# Side-chain swaps in a nanobody against a universal stress protein

The starting design was a nanobody (VHH) modelled against a helix and neighbouring loop of a universal stress protein from a Vulcanimicrobiota bacterium.

Target sequence: MKTILVGTDFSAGSDGALNTASNLLASGGSVHLLHVLEPVDDPDSEDPETQTFYRELEQKSQQKLADQLSRSGLEARSSVRIGARHLTLMEVAEELDADLIVLGSRPMGPDSKLLSVSHKVALTSTRPVLLVPRSDD

Starting nanobody: QVQLVESGGGLVQAGGSLRLSCAASGSTDNIIVMGWYRQAPGKQRELVATISFLGIINYADSVKGRFTISRDNAKNTVYLQMNSLKPEDTAVYYCRHRGYDDGELLLYWGQGTQVTVSS

Predicted starting complex, target first:
Amino acid sequence: MKTILVGTDFSAGSDGALNTASNLLASGGSVHLLHVLEPVDDPDSEDPETQTFYRELEQKSQQKLADQLSRSGLEARSSVRIGARHLTLMEVAEELDADLIVLGSRPMGPDSKLLSVSHKVALTSTRPVLLVPRSDD
Amino acid sequence: QVQLVESGGGLVQAGGSLRLSCAASGSTDNIIVMGWYRQAPGKQRELVATISFLGIINYADSVKGRFTISRDNAKNTVYLQMNSLKPEDTAVYYCRHRGYDDGELLLYWGQGTQVTVSS
Repeated sequence: MKTILVGTDFSAGSDGALNTASNLLASGGSVHLLHVLEPVDDPDSEDPETQTFYRELEQKSQQKLADQLSRSGLEARSSVRIGARHLTLMEVAEELDADLIVLGSRPMGPDSKLLSVSHKVALTSTRPVLLVPRSDD
Repeated sequence: QVQLVESGGGLVQAGGSLRLSCAASGSTDNIIVMGWYRQAPGKQRELVATISFLGIINYADSVKGRFTISRDNAKNTVYLQMNSLKPEDTAVYYCRHRGYDDGELLLYWGQGTQVTVSS
């Protein structure tokens, strides 16, 4: 694998996904760590409070990515995007020409949601997707 | 969870001053923006002033130069100093915190404090 996209929610489960991606990486390959901020209102609003909110949220998320990379010991690129999580993961994978998308996932259960983000990506991606089981309750 | 407790409202004559306080308790780590909103009878709730985690301040045009927002991080408290009050400032003033945790909006409102400015 030369180019691996890893999606993260900053959890210990996402650390497992990142470590798995690192173990699959070929010599001279790269990992890209992505966090997607799903907006709850219009992130393009001209309202100054809303603009400040998303700008600072993005800055805070960049720090969390840096902290995650630091504790993993990996040298990797990272980014934060705003958008629908499964769509944005697939858009970034296309931009990077990623060989693999790696996500943490819980086994399917009686959850109120029909599909999780990781399952939506796995079902709709044209690229290989690896789901790494999470043990977080 | 965050609980917001407002204080400092009341009746004041035009030209007077009031200072509102909004004390926050609970887990404030995910809060990004704090502020004050107001609602006059028959009107929509409107932004008055906000202050962000990084110190960015915004004011509504109608209060600029008369109101000052500030915070005391040690007390988890946000203040609104209201000077040169006008009858048009009469409203219920609400404190609001806005935050975000893993795809979920965190939005907390206080119960409101009445400000009445008599001429």

Residues are numbered sequentially along each chain, not by an antibody scheme. All structures and effects on binding were computed by a predictive model rather than measured.

In CDR1, Ile32 and Val33 lay against target Phe53, while CDR2 hydrogen-bonded to target Glu56. In CDR3, Arg96 paired with target Glu49, Arg98 with target Asp41 and Glu49, and Asp102 with target Arg85. Binder Tyr100 rested on target Phe53 and Leu57. Each variant was compared with the reference, meaning the best design so far, initially this one.

## 1. Val33→Tyr

The CDR1 swap Val33→Tyr underperformed in silico. Valine had touched target Glu49 and Phe53, whereas tyrosine touched Phe53 and Glu56. Despite new contacts elsewhere, binder Arg96 lost its salt bridge to target Glu49, and binder Arg98 its bridge to target Asp41. The large ring may have shifted the nanobody away from these acids.

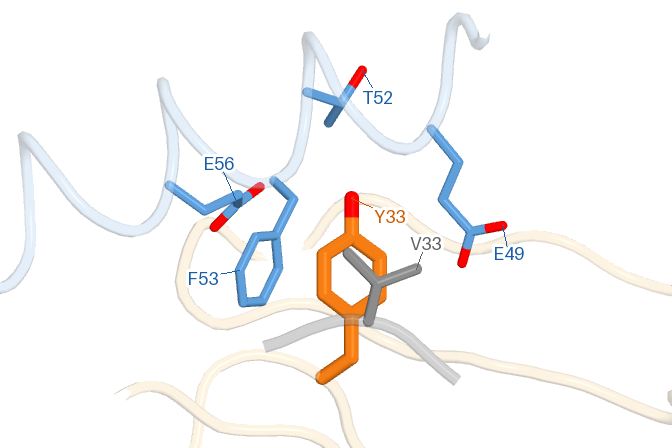
Val33→Tyr near target Glu49, Thr52, Phe53 and Glu56, with the old side chain gray, the new one orange and target residues blue. In every panel, a dashed line is a polar contact in that particular model; the discussion ignores those that don't recur across predictions.

## 2. Asp102→Tyr

In CDR3, Asp102→Tyr was computed to be unfavorable. The salt bridge to target Arg85 gave way to packing against target Asp9, probably a poor exchange for a pair of opposite charges.

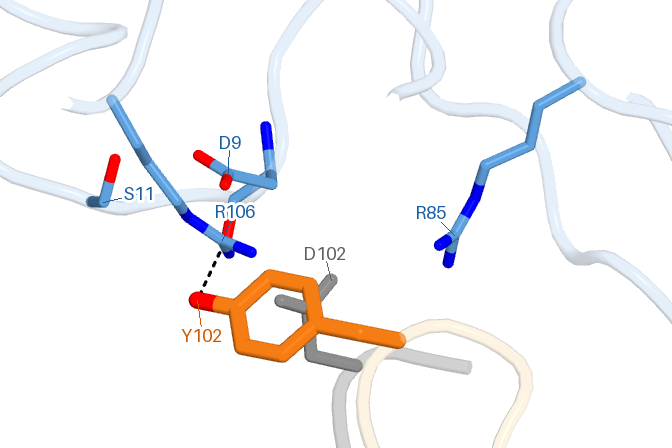
Asp102→Tyr with target Asp9, Ser11, Arg85 and Arg106.

## 3. Leu105→Asn

The CDR3 variant Leu105→Asn was superior by the score and became the reference. Both side chains lay against target Val40. Binder Tyr100 now reached Val40 too, while binder Arg98 lost a hydrogen bond to target Thr50. The loop may have settled differently, but the contacts did not clearly explain the gain.

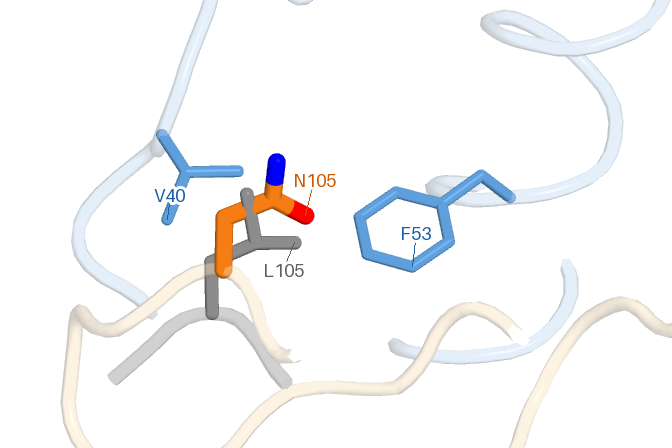
Leu105→Asn beside target Val40 and Phe53.

## 4. Arg98→Lys, Tyr100→Arg and Asp102→Glu

Together, the CDR3 swaps Arg98→Lys, Tyr100→Arg and Asp102→Glu had a strongly negative predicted effect. The nanobody could not be placed reliably, so its new contacts were unknown. Two swaps preserved charge but altered the geometry of salt-bridging groups, and the other put a charge where tyrosine had covered target Leu37, Val40, Phe53 and Leu57. No single swap could be blamed.

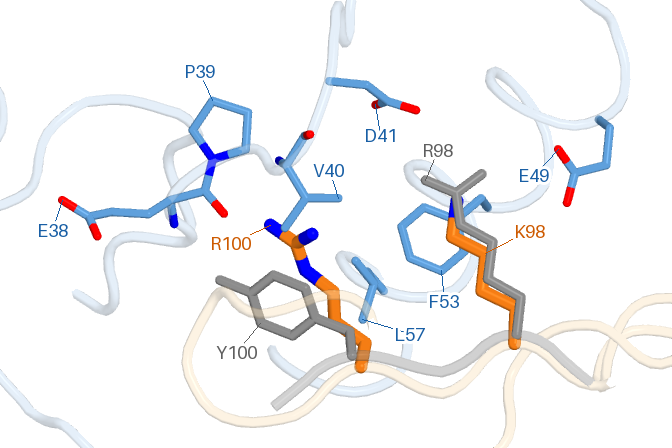
Tyr100→Arg and Arg98→Lys laid onto the earlier design's pose, near target Val40, Asp41, Glu49, Phe53 and Leu57.

## 5. Val33→Ile

With Val33→Ile in CDR1, the variant outperformed the reference in silico and replaced it. Isoleucine kept valine's contacts with target Glu49 and Phe53 and added Thr52, while the binder's own Phe53 gained contact with target Lys60. The site apparently had room for one more carbon, although tyrosine had suited it poorly.

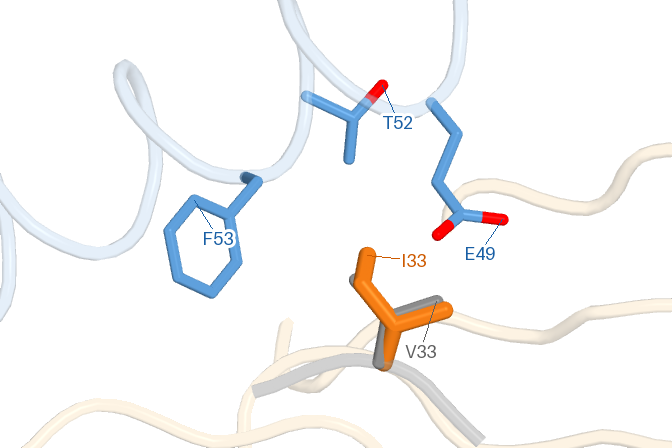
Val33→Ile against target Glu49, Thr52 and Phe53.

## 6. Tyr100→Trp

Tyr100→Trp, in CDR3, was expected to hurt binding. Tryptophan retained target Phe53 and Leu57 and reached Glu38, Pro39 and Tyr54, but gave up Leu37, Val40 and tyrosine's hydrogen bond to the Glu38 backbone. Tyrosine's shape and hydrogen bonding seemed to matter more than a larger aromatic surface.

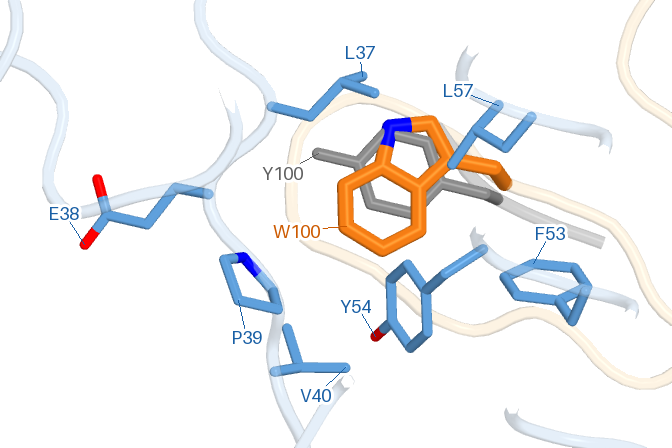
Tyr100→Trp among target Leu37, Glu38, Pro39, Val40, Phe53, Tyr54 and Leu57.

## 7. Glu104→Ile

The CDR3 swap Glu104→Ile left the score essentially unchanged and was not kept. Either side chain only grazed target Val40, which probably explains why removing the charge mattered so little. Elsewhere, binder Phe53 lost contact with target Lys60 at no evident cost.

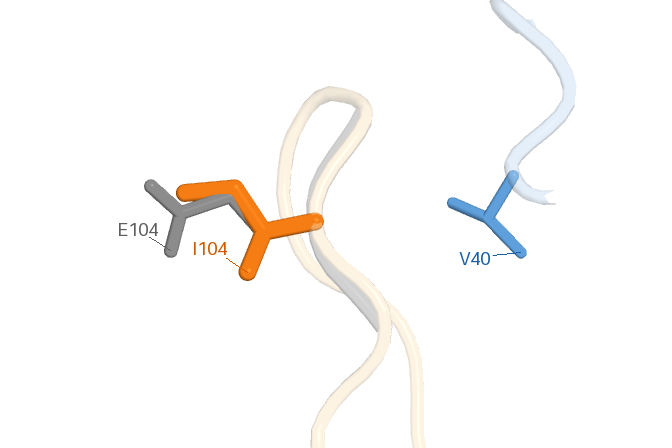
Glu104→Ile near target Val40.

## 8. Phe53→Leu, Arg98→Val and Asn105→Ile

A variant combining Phe53→Leu in CDR2 with Arg98→Val and Asn105→Ile in CDR3 was far inferior by the score. No dependable arrangement of the complex emerged. Valine could not reproduce arginine's salt bridges to target Asp41 and Glu49, a plausible cause, but the residues facing target Lys60 and Val40 had changed as well.

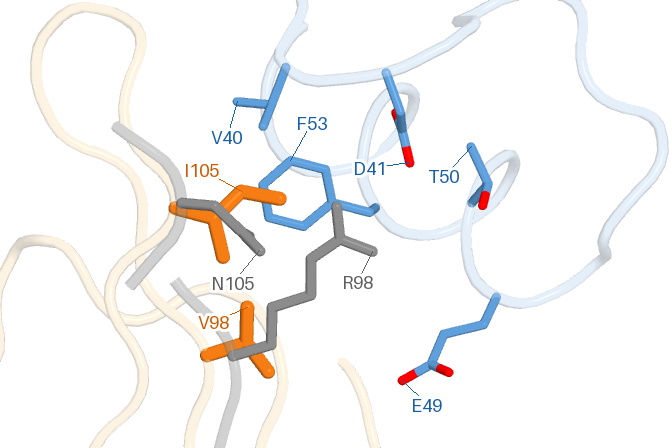
Arg98→Val and Asn105→Ile with target Val40, Asp41, Glu49, Thr50 and Phe53.

## 9. Tyr100→Ala

The predicted effect of Tyr100→Ala in CDR3 was negative. Alanine reached only target Leu57, losing Leu37, Val40, Phe53 and the hydrogen bond to the Glu38 backbone. Since both a larger and a smaller residue had underperformed, tyrosine appeared well matched to this largely hydrophobic patch.

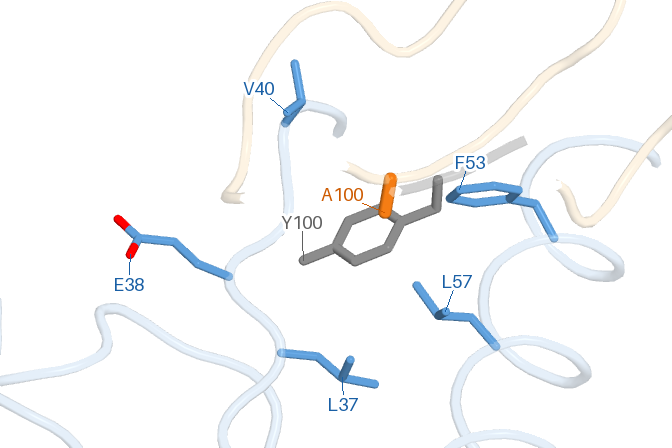
Tyr100→Ala with target Leu37, Glu38, Val40, Phe53 and Leu57.

## 10. Phe53→His

Phe53→His in the binder's CDR2 was computed to be neutral, and the reference stood. Histidine lost the contact with target Lys60 but kept the hydrogen bond to target Glu56. That bond came from the binder's backbone, which may explain why the identity of the ring made little difference.

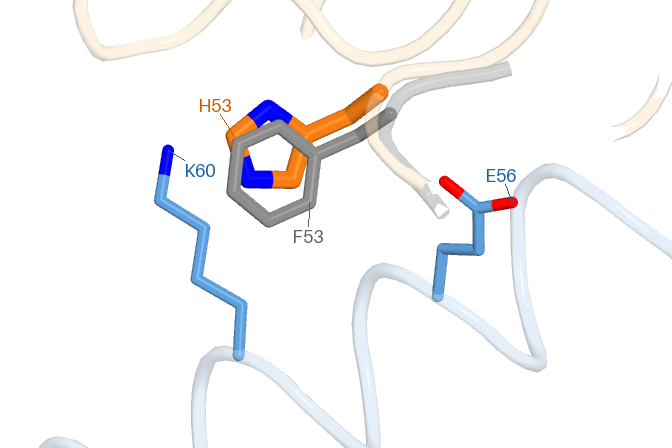
Binder Phe53→His beside target Glu56 and Lys60.

## 11. Gly99→Glu

The CDR3 variant Gly99→Glu underperformed severely in silico. Both residues merely brushed target Phe53, and binder Tyr37 even gained a hydrogen bond to target Glu49, so the contacts did not explain the drop. The loop may have needed glycine's flexibility, or the acidic target surface may have disfavored another negative charge.

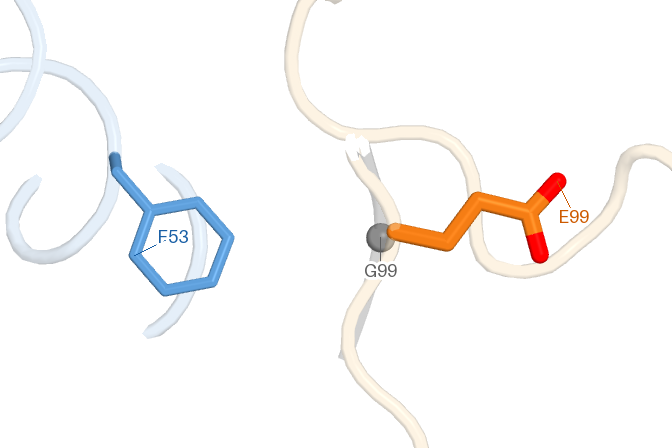
Gly99→Glu near target Phe53.

## 12. Arg98→Tyr

Arg98→Tyr, in CDR3, was computed to be highly unfavorable. Tyrosine still lay against target Phe53, but the salt bridges to target Asp41 and Glu49 disappeared, and binder Ile33 and Ile56 both left target Thr52. New contacts with target Gln59, Lys60 and Lys64 did not compensate. This isolated swap suggested that packing could not substitute for arginine's charge pairing.

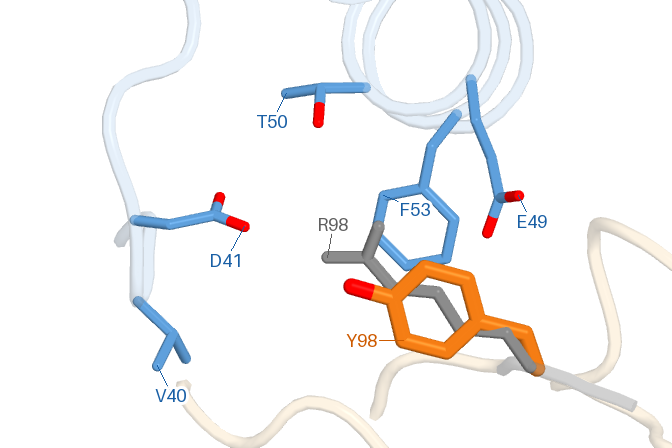
Arg98→Tyr with target Val40, Asp41, Glu49, Thr50 and Phe53.

## 13. Asp29→Asn, Ile32→Phe and Tyr100→Trp

Combining Asp29→Asn and Ile32→Phe in CDR1 with Tyr100→Trp in CDR3 was expected to hurt greatly. The modelled placement was too uncertain to interpret. In the reference, binder Ile32 and Tyr100 shared target Phe53 and Leu57, so enlarging both may have crowded that surface. Tryptophan alone had cost less, implying that one or both CDR1 swaps contributed.

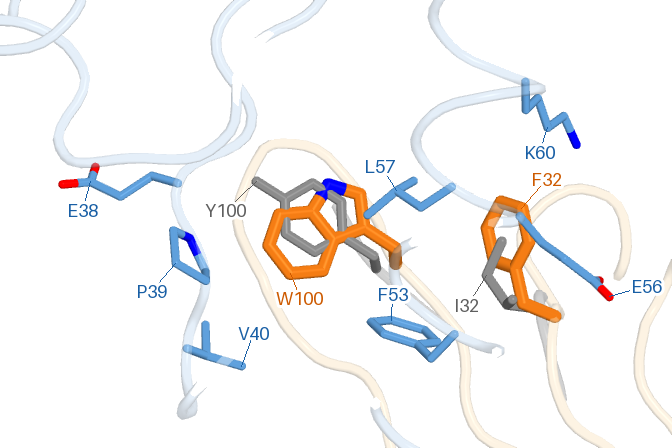
Tyr100→Trp and Ile32→Phe near target Glu38, Val40, Phe53, Leu57 and Lys60.

## 14. Met34→Ala, Leu54→Tyr and Ile56→Thr

Combining Met34→Ala in CDR1 with Leu54→Tyr and Ile56→Thr in CDR2 had a positive predicted effect, and all three passed into the reference. Tyr54 kept leucine's backbone hydrogen bond and packing with target Glu56 while extending over target Gln59 and Lys60. Thr56 preserved the contact with target Thr52 and added a hydrogen bond to target Glu56. In the framework, Tyr37 gained one to target Glu49.

Binder position 34 made no consistent target contact before or after. Fuller coverage of the helix by CDR2 was therefore a reasonable explanation, although no swap was tested alone.

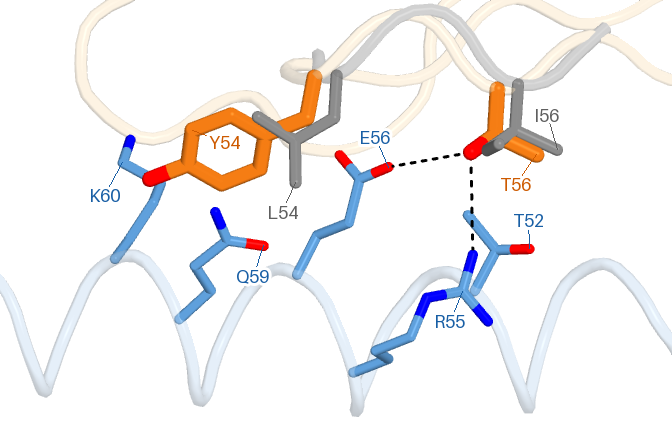
Leu54→Tyr and Ile56→Thr along target Thr52, Arg55, Glu56, Gln59 and Lys60.

## 15. Arg96→Met

By the score, the CDR3 variant Arg96→Met was markedly inferior. Arginine had formed a salt bridge with target Glu49, which the uncharged methionine scarcely reached. Binder Arg98 also lost its bridge to that glutamate, suggesting that the two arginines held it cooperatively.

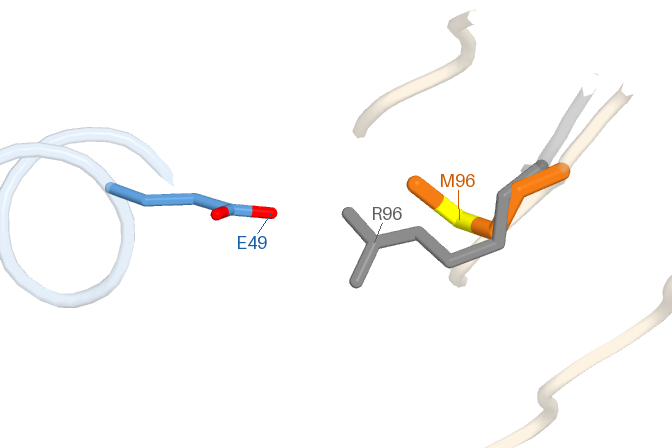
Arg96→Met beside target Glu49.

## 16. Gly55→Ser, Gly99→Ala and Asp102→Trp

The variant carrying Gly55→Ser in CDR2 with Gly99→Ala and Asp102→Trp in CDR3 underperformed in silico. Neither the glycines nor their replacements made much target contact. Tryptophan traded the salt bridge with target Arg85 for packing against target Asp9, as tyrosine had done. That parallel made the lost bridge a likely contributor, though replacing the glycines could also have strained the loops.

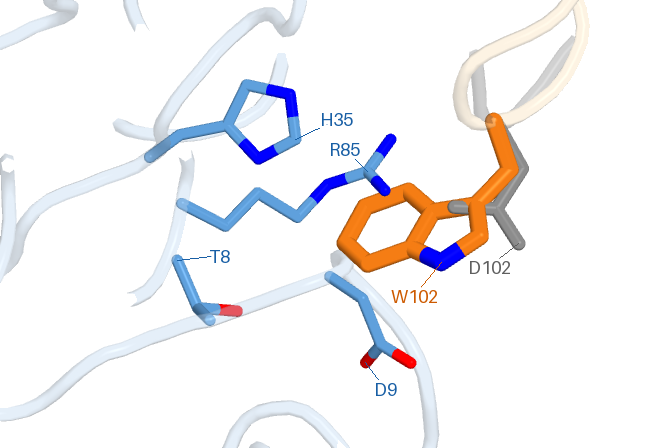
Asp102→Trp with target Thr8, Asp9, His35 and Arg85.

## 17. Thr50→Leu, Phe53→Leu and Asn105→Asp

Thr50→Leu and Phe53→Leu in CDR2, together with Asn105→Asp in CDR3, made no appreciable predicted difference and were not retained. Leu50 packed against target Glu49 and Thr52, where threonine had only skimmed Glu49, and Leu53 preserved phenylalanine's contacts. Asp105 stayed on target Val40 but brought a negative charge close to target Asp41. Added packing and repulsion may have cancelled.

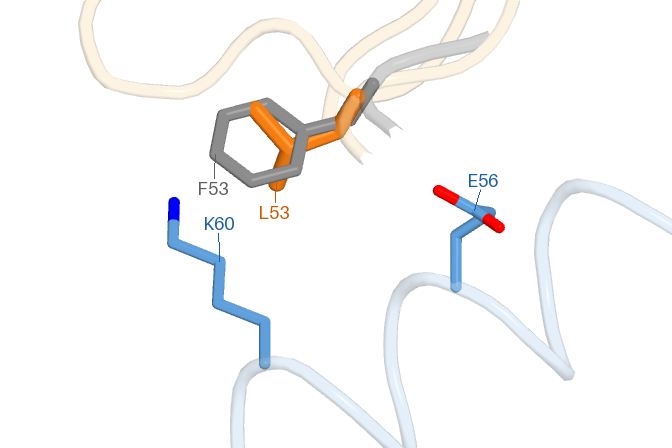
Binder Phe53→Leu beside target Glu56 and Lys60.

## 18. Gly103→His

In CDR3, Gly103→His was computed to be unfavorable. Histidine settled against target Glu38 and Arg85, which glycine had hardly reached, and binder Arg98 regained its hydrogen bond to target Thr50. These added contacts did not account for the decline; perhaps the loop preferred a conformation more accessible to glycine.

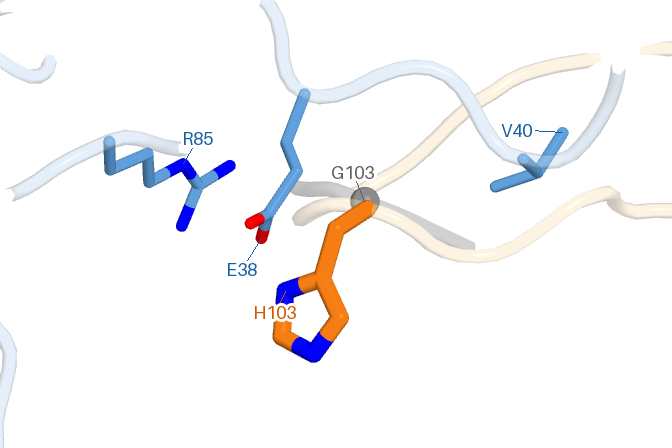
Gly103→His near target Glu38, Val40 and Arg85.

## The final design and what the target wants

Variant 14 was the best overall, far superior to the start by the score and with a confidently predicted interface. It carried Val33→Ile, Met34→Ala, Leu54→Tyr, Ile56→Thr and Leu105→Asn.

Final nanobody: QVQLVESGGGLVQAGGSLRLSCAASGSTDNIIIAGWYRQAPGKQRELVATISFYGTINYADSVKGRFTISRDNAKNTVYLQMNSLKPEDTAVYYCRHRGYDDGENLLYWGQGTQVTVSS

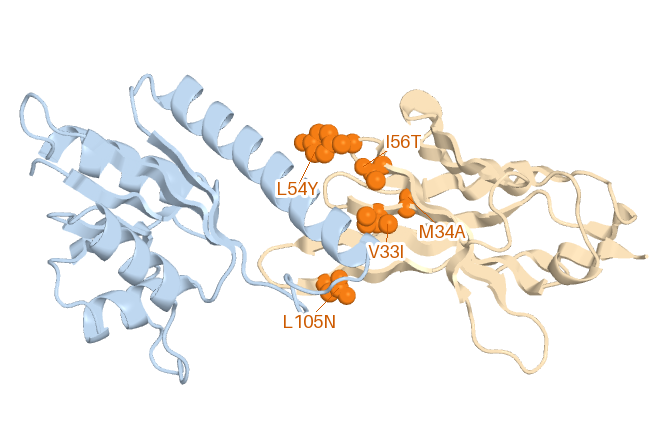
The final complex, with the target pale blue, the binder pale orange and side chains that differ from the start as orange spheres.

The predictions favored complementary charges around a closely fitted hydrophobic center. Binder Arg96 and Arg98 served the acidic patch at target Asp41 and Glu49, and replacing either with an uncharged residue was very costly. Binder Asp102 was preferred opposite target Arg85. At the center, binder Ile32, Ile33 and Tyr100 covered target Phe53 and its neighbours, with a branched aliphatic residue favored at 33 and a hydrogen-bonding tyrosine at 100.

Along the helix, the favored CDR2 offered hydrogen bonds to target Glu56 and spread Tyr54 over target Gln59 and Lys60, although Tyr54 and Thr56 were supported only as a group with Ala34. Asparagine was preferred to leucine at binder position 105, while positions 53 and 104 tolerated the single swaps tried. The predictions argued against trading salt bridges for aromatic packing, placing a large ring at binder position 33, resizing Tyr100, or putting larger residues in place of Gly99 and Gly103, even when new contacts appeared.